User: My target is a 2'-5' RNA ligase from Cyanophyceae, and my binder is a nanobody.

Target: MISTEPTLYFIALLPPEAIQEEVTGYKQHFAENYQTRQALKSPPHVTLQPPFEWEVQKQGLLEEFLRGFAEVRAPVPMVLSGFGSFPPRVVYINVKKTPELLLFQSELATDLNSSLGIYDPKSKGRSFSPHMTIAFKDLRRHHFNMGWAEFKDRELYYECSSSHLTLLVFQDRRWHICGQFPLKAQVAQPLAEPN

Starting nanobody: EVQLVESGGGLVQPGRSLTLSCAASGFNFSTAYMGWYRQAPGKQRELVAAIDFEGTNYADSVKGRFTISRDNAKNSIYLQMNSLRPEDTALYYCAATYDWITPSNYYWGQGTQVTVSS

A model of the two together, with the target as the first chain:
């Protein structure tokens, strides 16, 4: 092991496998046609806690926390609706800010800080903006213009749930799933109507 | 609470070099995405160079002339600017974010002026 450097982790919700396959297809389409491969280094996800440093020897403590957090909470409904961009480098799938998703992220951020000392300056006055990235970082302006023109009016709509809280670790220049923690609460009530 | 303080700007002749520095405090430096942006009069702010745990990224207009680096011990990033041209004249901003994706989540310094003229 390289040794004394902390390892990077992030925490996310993943969509169901069929949707993951479709979204990976969009990432591959961008890689093949628009020369951007950075988004392929992670599975499709909605980030709840951005990358943070953690000692690999203490990963068990992080996993124990996440398991306990997840086991008393219901699966998180997600609404995927169309495509968005942040010119000139980012194309993503819109994820609606449902009350359940916002509350879940807020509680996770609070408990990560109070229980593990994991700090996110974003939470100090910054809003949570859920999204599912399909191209970023190594997307150049010319290719952004072409890719966004292709996707801006493309329809996509899913109402789905994430059934696990997912922990990812940065290893060998990629993000690997290193833990998935079931959201086990039984008394989840059906939502009346998605917004 | 978050502070980004740029320094090293000035007036230089074309073809000369400058080094910009940005000292950071109030956030976790090692996990942030950091970079240099610039804004010339009447133009939009544009990315010049960025650095994170995966590597560096440069605007096409500065590739081969500018080098971004960081020193985690000093909580600082640097921009070495070689072979300066008049079109490099701009106000240079240090920026930091935990989220490359959403521009509103960036922290910005006050900027340091670079003027390249003969």
């Amino acid at each position: 092991m390289i040794s004394t450097e902390p390892t990077l982790y992030f925490i996310a919700l993943l969509p169901p496998e069929a949707i993951q396959e479709e979204v990976t297809g969009y990432k591959q389409h961008f890689a093949e046609n628009y020369q951007t491969r950075q988004a392929l280094k992670s599975p499709p996800h909605v980030t709840l806690q951005p990358p943070f440093e953690w000692e690999v020897q203490k990963q068990g403590l992080l996993e124990e926390f996440l398991r306990g957090f997840a086991e008393v909470r219901a699966p998180v409904p997600m609404v995927l609706s169309g495509f968005g961009s942040f010119p000139p480098r980012v194309v993503y799938i819109n994820v609606k800010k449902t009350p359940e998703l916002l509350l879940f992220q807020s509680e996770l951020a609070t408990d990560l800080n109070s229980s593990l000392g994991i700090y996110d300056p974003k939470s100090k006055g910054r809003s949570f903006s859920p999204h599912m990235t399909i191209a970023f970082k190594d997307l150049r302006r010319h290719h952004f213009n072409m890719g966004w023109a292709e996707f801006k009016d493309r329809e996509l709509y899913y109402e789905c749930s994430s059934s696990h809280l997912t922990l990812l670790v940065f290893q060998d220049r990629r993000w690997h799933i290193c833990g998935q923690f079931p959201l086990k609460a039984q008394v989840a009530q059906p939502l009346a109507e998605p917004n | 609470e978050v502070q980004l303080v740029e320094s090293g700007g000035g007036l230089v002749q074309p073809g000369r070099s400058l080094t910009l520095s940005c000292a950071a405090s109030g956030f976790n430096f090692s996990t942030a995405y950091m970079g240099w942006y610039r804004q010339a009069p009447g133009k939009q702010r544009e990315l010049v160079a960025a650095i994170d745990f995966e590597g560096t990224n440069y605007a096409d207009s500065v590739k081969g002339r500018f080098t971004i680096s960081r020193d985690n011990a000093k909580n600082s990033i640097y921009l070495q600017m070689n072979s300066l041209r008049p079109e490099d004249t701009a106000l240079y901003y240090c920026a930091a974010t935990y989220d490359w994706i959403t521009p509103s989540n960036y922290y910005w310094g006050q900027g340091t002026q670079v003027t390249v003229s003969s």

What is the site like?

Reply: The target offers nonpolar side chains, including Leu8, Phe86, Val90, Phe170 and Trp175, among basic ones such as Arg126, Lys137 and Arg140. Both chains are numbered sequentially, without an antibody scheme. All structures and shifts in binding here come from prediction, not measurement.

User: The nanobody's Ser30, in CDR1, hydrogen-bonds to target Glu53, while Ile101, in CDR3, rests against target Phe86, Val90, His131 and Phe136. What does Ser30→Tyr/Ile101→Asp do?

Reply: The variant is predicted to bind better and becomes the current lead. Tyr30 hydrogen-bonds to target Glu5 and lies against Pro6 and Leu8, while Asp101 hydrogen-bonds to target His131 and Thr133. Either the ring's added surface or the new polar pairing could account for the gain.

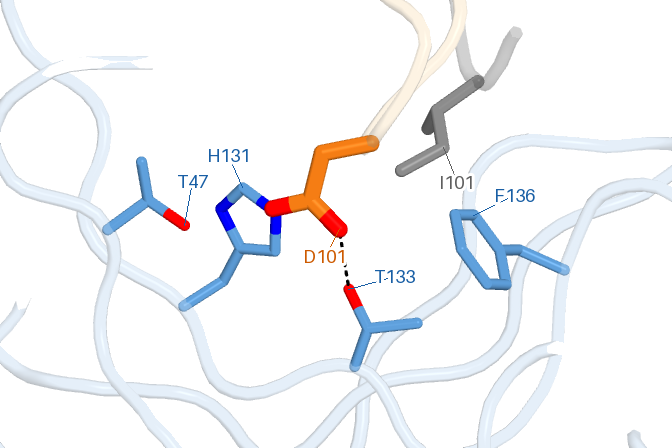
Ile101→Asp near target His131 and Thr133, with the old binder laid onto the new pose, the old side chain gray, the new one orange and target residues blue. Throughout, dashed lines are the polar contacts of just the one model drawn; the text follows the consensus of the predictions, so the two can differ.

User: Thr31 in CDR1 only grazes target Leu8 and Pro51, and Asp101 has those hydrogen bonds. How about Thr31→Phe/Asp101→Leu?

Reply: This pair is predicted to bind far worse, so the current lead stays. No reliable pose emerges, leaving no contacts to explain the drop.

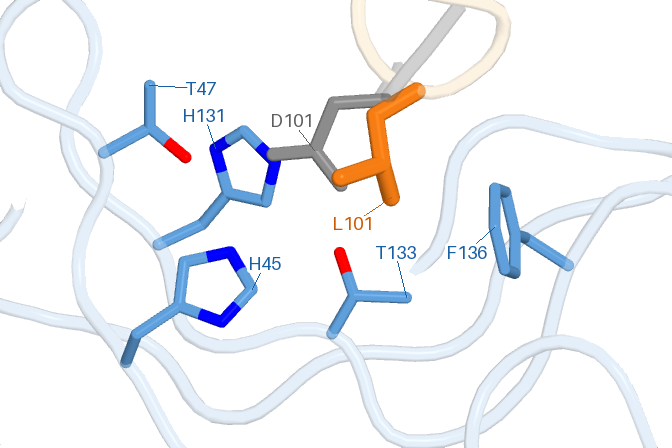
Asp101→Leu beside target His45, Thr47, His131 and Thr133.

User: And Asp52→Glu/Thr102→Ile? Asp52 in CDR2 forms a salt bridge with target Lys137, and Thr102 in CDR3 touches target Phe86 and His131.

Reply: It is predicted to bind much worse and is dropped. Its placement on the target is uncertain. A longer acid might fit the bridge poorly, or isoleucine might crowd its neighbours.

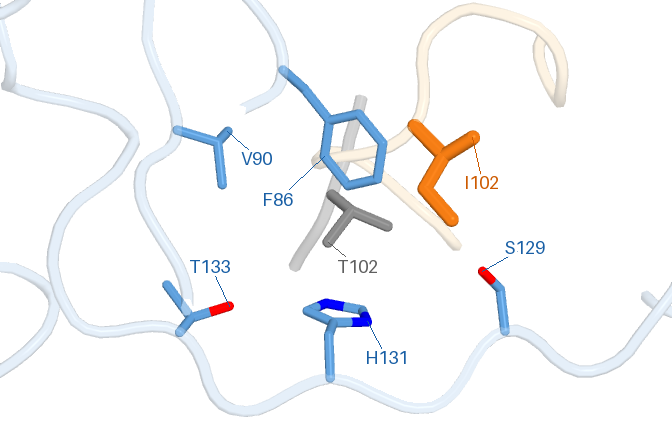
Thr102→Ile among target Phe86, Val90 and His131.

User: Glu54 in CDR2 hydrogen-bonds to target Gln38, bridges to Lys137 and touches Phe170. Pro103 in CDR3 sits on target Phe86. What happens with Glu54→Trp/Pro103→Met?

Reply: Predicted binding is about the same, and neither change is kept. Trp54 lies against target Lys137, Phe170 and Trp175, and Met103 reaches target Val90 and Lys137. Added nonpolar contact may offset the loss of Glu54's polar bonds.

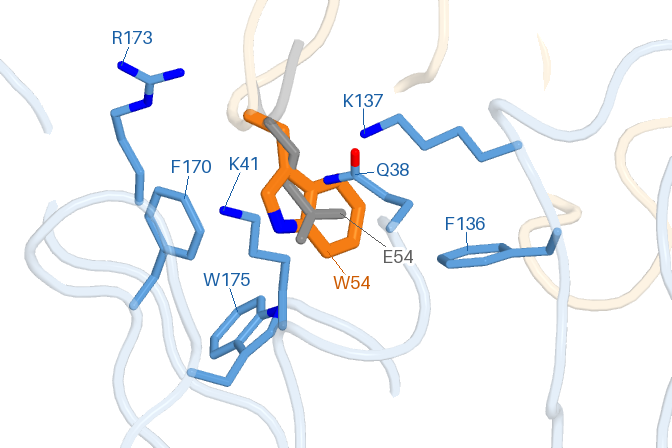
Glu54→Trp near target Gln38, Lys137, Phe170 and Trp175.

User: What about Glu54→Val/Tyr58→Trp, which replaces that same glutamate and a CDR2 tyrosine that brushes target Arg140?

Reply: That design is predicted to bind worse and is set aside. Val54 touches target Lys41 and Phe170, and Trp58 makes a backbone hydrogen bond to target Arg140. These probably fail to repay the lost salt bridge and the bond to target Gln38.

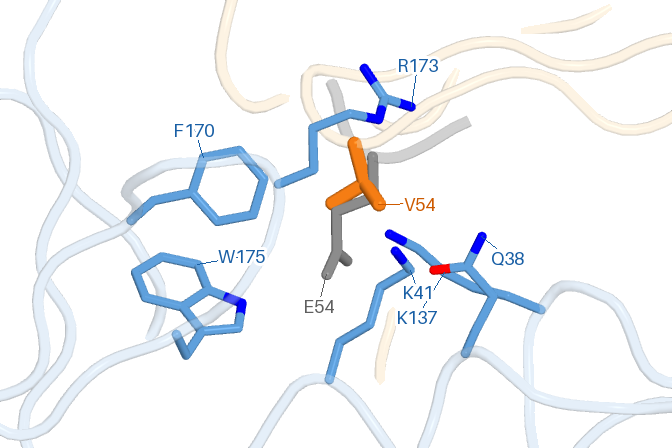
Glu54→Val near target Gln38, Lys41, Lys137 and Phe170.

User: Tyr33 in CDR1 leans on target Lys137, and Phe53 in CDR2 nestles against target Leu8, Phe170 and Trp175. How does Tyr33→Trp/Phe53→Trp fare?

Reply: It is predicted to bind worse, so the current lead holds. Both tryptophans keep the old partners, and Trp53 adds target Pro51, but the binder's Tyr30 and Asn105 lose hydrogen bonds to target Glu5 and Arg126. The larger rings may nudge the loops out of position.

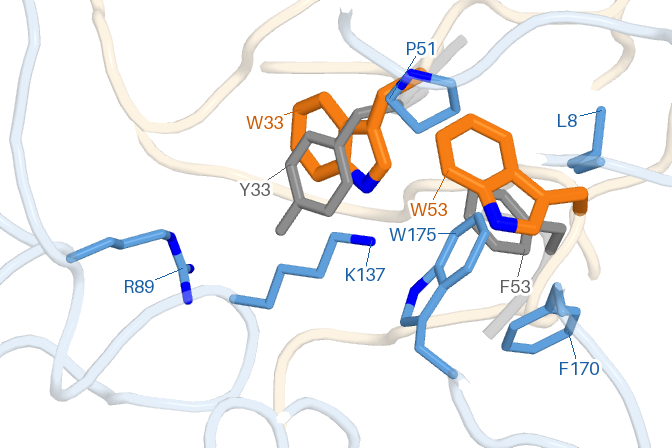
Tyr33→Trp/Phe53→Trp with target Leu8, Pro51, Lys137, Phe170 and Trp175.

User: Glu54→Arg/Asp101→Thr replaces the acid paired with target Lys137 and the one bonded to target His131 and Thr133. What follows?

Reply: Predicted binding is far worse, and both acids stay. There is no dependable pose to inspect. Arginine might be repelled by target Lys137, but losing Asp101 could matter as much.

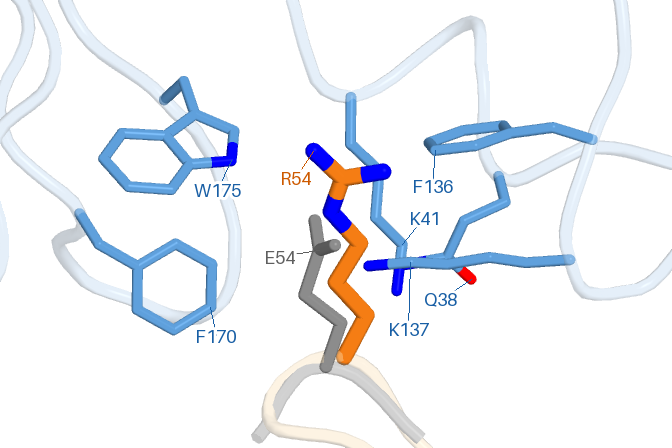
Glu54→Arg, laid onto the earlier design's pose, near target Gln38, Lys41 and Lys137.

User: What of Tyr30→Arg/Tyr33→Arg? The first ring meets target Glu5, Pro6 and Leu8, and the second meets target Lys137.

Reply: The variant is predicted to bind about as well, so the tyrosines remain. Arg30 forms a salt bridge with target Glu53 and hydrogen-bonds to the backbone of Pro6. Arg33 still touches target Lys137 but brings like charges together, which may cancel any benefit.

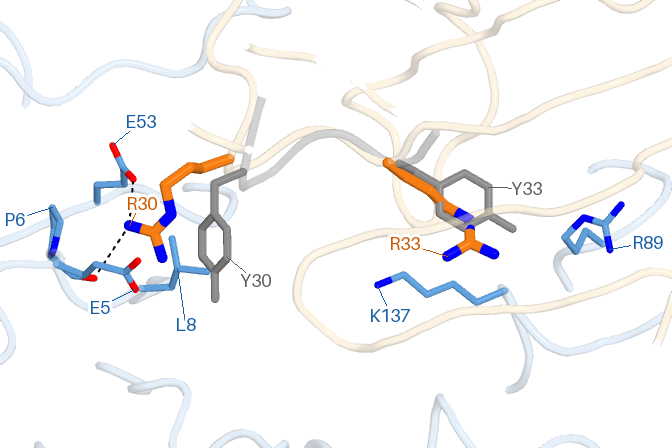
Tyr30→Arg/Tyr33→Arg with target Glu5, Pro6, Glu53 and Lys137.

User: The binder's Thr31 makes little contact, whereas Trp100 in CDR3 lies against target Pro51 and Phe136. What does Thr31→Lys/Trp100→Gln give?

Reply: Predicted binding is essentially unchanged, and the current lead stays. Lys31 only skims the target, while Gln100 touches target Phe136 and Lys137. The pose shifts, bringing the binder's Tyr98 onto target Leu8, Pro51 and Glu53, perhaps compensating for contacts lost elsewhere.

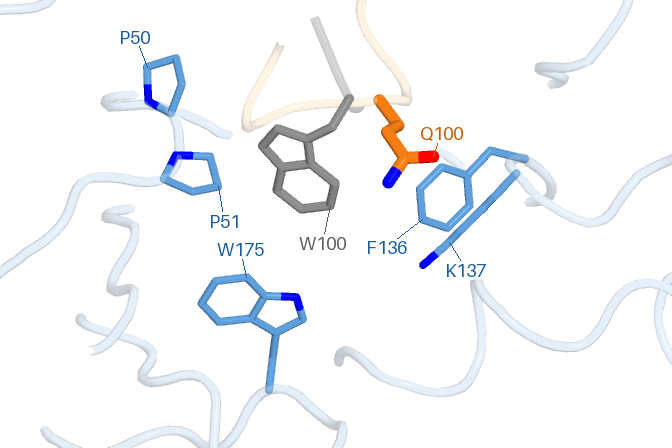
Trp100→Gln beside target Pro51, Phe136 and Lys137.

User: How about Pro103→Leu alone, at the proline resting on target Phe86?

Reply: This one is predicted to bind far better and becomes the current lead. Leu103 settles against target Arg89, Val90 and Lys137. The binder's Phe53 gains target Pro51 and its Asp99 bridges to target Arg126, although Asp101 loses its hydrogen bonds. Leucine probably suits the valine and the hydrocarbon stems of the basic side chains, and removing proline may let the loop adjust. Methionine reached similar partners earlier, but the accompanying Glu54 change may have masked a benefit.

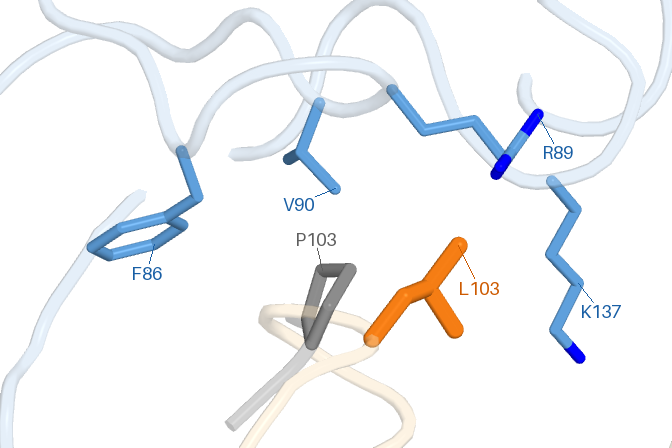
Pro103→Leu among target Phe86, Arg89, Val90 and Lys137.

User: The binder's Asp101 now rests on target His131, and its Thr102 on target Phe86. What comes of Asp101→Leu/Thr102→Val?

Reply: The pair is predicted to bind much worse and is discarded. Leu101 meets target Phe86 and Val90, Val102 has no consistent partner, and the binder's Trp100 leaves target Pro50 and Pro51. The polar residues may help position this loop, though the trial cannot say which matters more.

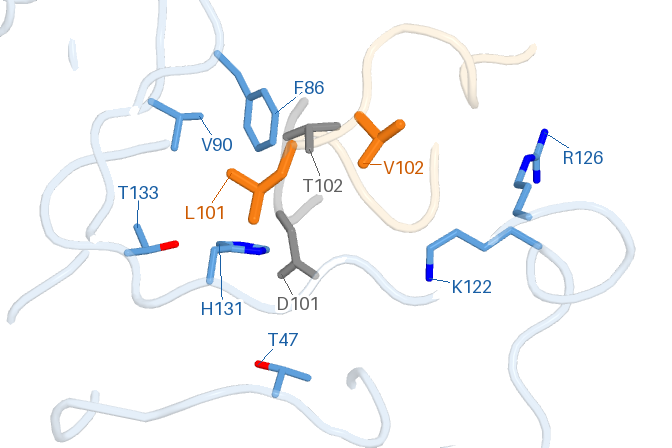
Asp101→Leu/Thr102→Val near target Phe86, Val90 and His131.

User: What does Asp52→Gln do, at the binder's salt bridge to target Lys137?

Reply: It is predicted to bind far worse, so Asp52 stays. Gln52 still hydrogen-bonds to that lysine but is longer and uncharged. Since the variant carrying glutamate also fared badly, both charge and short reach may matter, although that trial included another change.

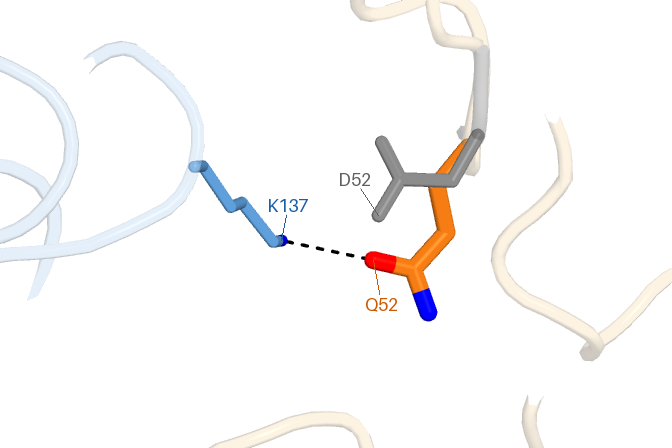
Asp52→Gln beside target Lys137.

User: In CDR3, Tyr98 touches target Pro121 and Lys122, while Ser104 has no lasting contact. How does Tyr98→Val/Ser104→Leu compare?

Reply: The variant is predicted to bind better, and both changes enter the current lead. Val98 keeps target Lys122, Leu104 reaches target Phe86, and the binder's Tyr33 gains a hydrogen bond to the backbone of target Lys137. Covering the phenylalanine with leucine is a plausible benefit, but neither change is tested alone.

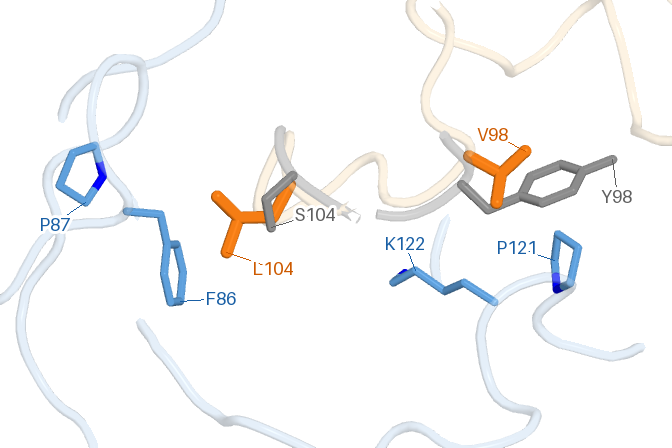
Tyr98→Val/Ser104→Leu with target Phe86, Pro87, Pro121 and Lys122.

User: The binder's Asp99 touches target Lys122 and bridges to Arg126. Its Asp101 now bridges to target Lys122 and touches His131. What about Asp99→Tyr/Asp101→Tyr?

Reply: Far worse binding is predicted, and the aspartates are retained. The nanobody shifts, with Tyr99 only brushing target Phe136 and Tyr101 lying on target Pro50. Swapping small acids for bulky neutral rings probably releases the loop from this basic patch.

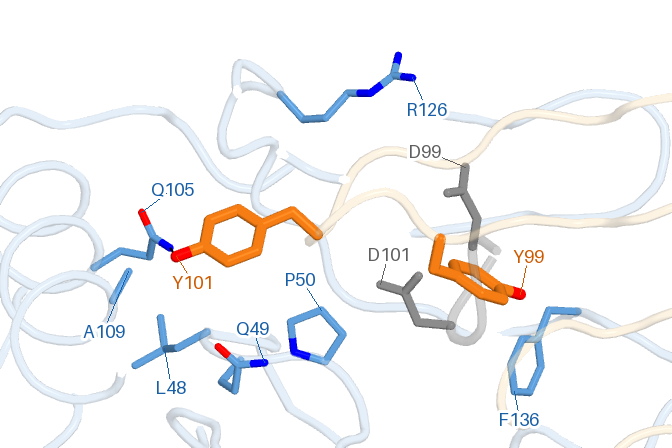
Asp99→Tyr/Asp101→Tyr near target Pro50, Arg126 and Phe136, with the old binder laid onto the new pose.

User: And Glu54→Leu/Asp101→Gln? Glu54 hydrogen-bonds to target Gln38 and Trp175, touches Phe170 and bridges to Lys137, while Asp101 still pairs with target Lys122.

Reply: This design is predicted to bind worse and is not carried forward. Leu54 contacts target Gln38, Lys41, Phe136 and Phe170, with a backbone hydrogen bond to Lys41. Gln101 touches target Thr47 and His131. The new contacts seem too little to replace the salt bridges.

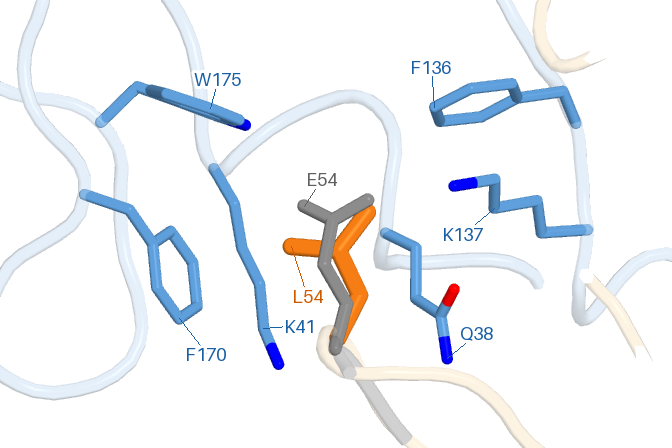
Glu54→Leu among target Gln38, Lys41, Phe136 and Phe170.

User: Which design ranks best overall?

Reply: The one carrying Ser30→Tyr/Tyr98→Val/Ile101→Asp/Pro103→Leu/Ser104→Leu. It is predicted to bind far better than the start, and its interface is modelled with confidence.

Its sequence: EVQLVESGGGLVQPGRSLTLSCAASGFNFYTAYMGWYRQAPGKQRELVAAIDFEGTNYADSVKGRFTISRDNAKNSIYLQMNSLRPEDTALYYCAATVDWDTLLNYYWGQGTQVTVSS

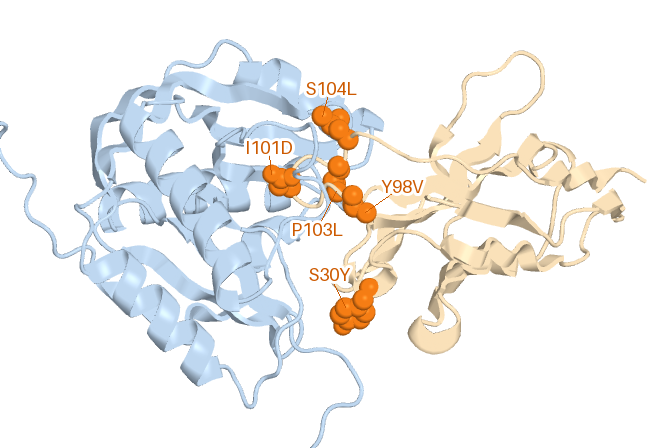
The whole final complex, with the target pale blue, the binder pale orange and side chains that differ from the start as orange spheres.

User: So what does this target want from a binder?

Reply: The predictions favor acids facing its basic residues: binder Asp52 and Glu54 at target Lys137, Asp99 at target Arg126, and Asp101 at target Lys122. The case for Asp52 is clearest, because it is changed alone.

They also favor nonpolar contact around those charges. Leucine at binder position 103, against target Arg89, Val90 and Lys137, has the most direct support. The binder's Leu104 on target Phe86 and Tyr30 on target Pro6 and Leu8 each belong to a favorable pair, and its Phe53 sits against target Leu8, Phe170 and Trp175.

Binder positions 30, 31, 33 and 100 tolerate some substitutions in pairs, with no predicted gain. The predictions argue against enlarging the rings at 33 and 53 together, lengthening or neutralizing Asp52, and giving up Asp101: every variant that replaces it is predicted to bind worse, though always alongside another change.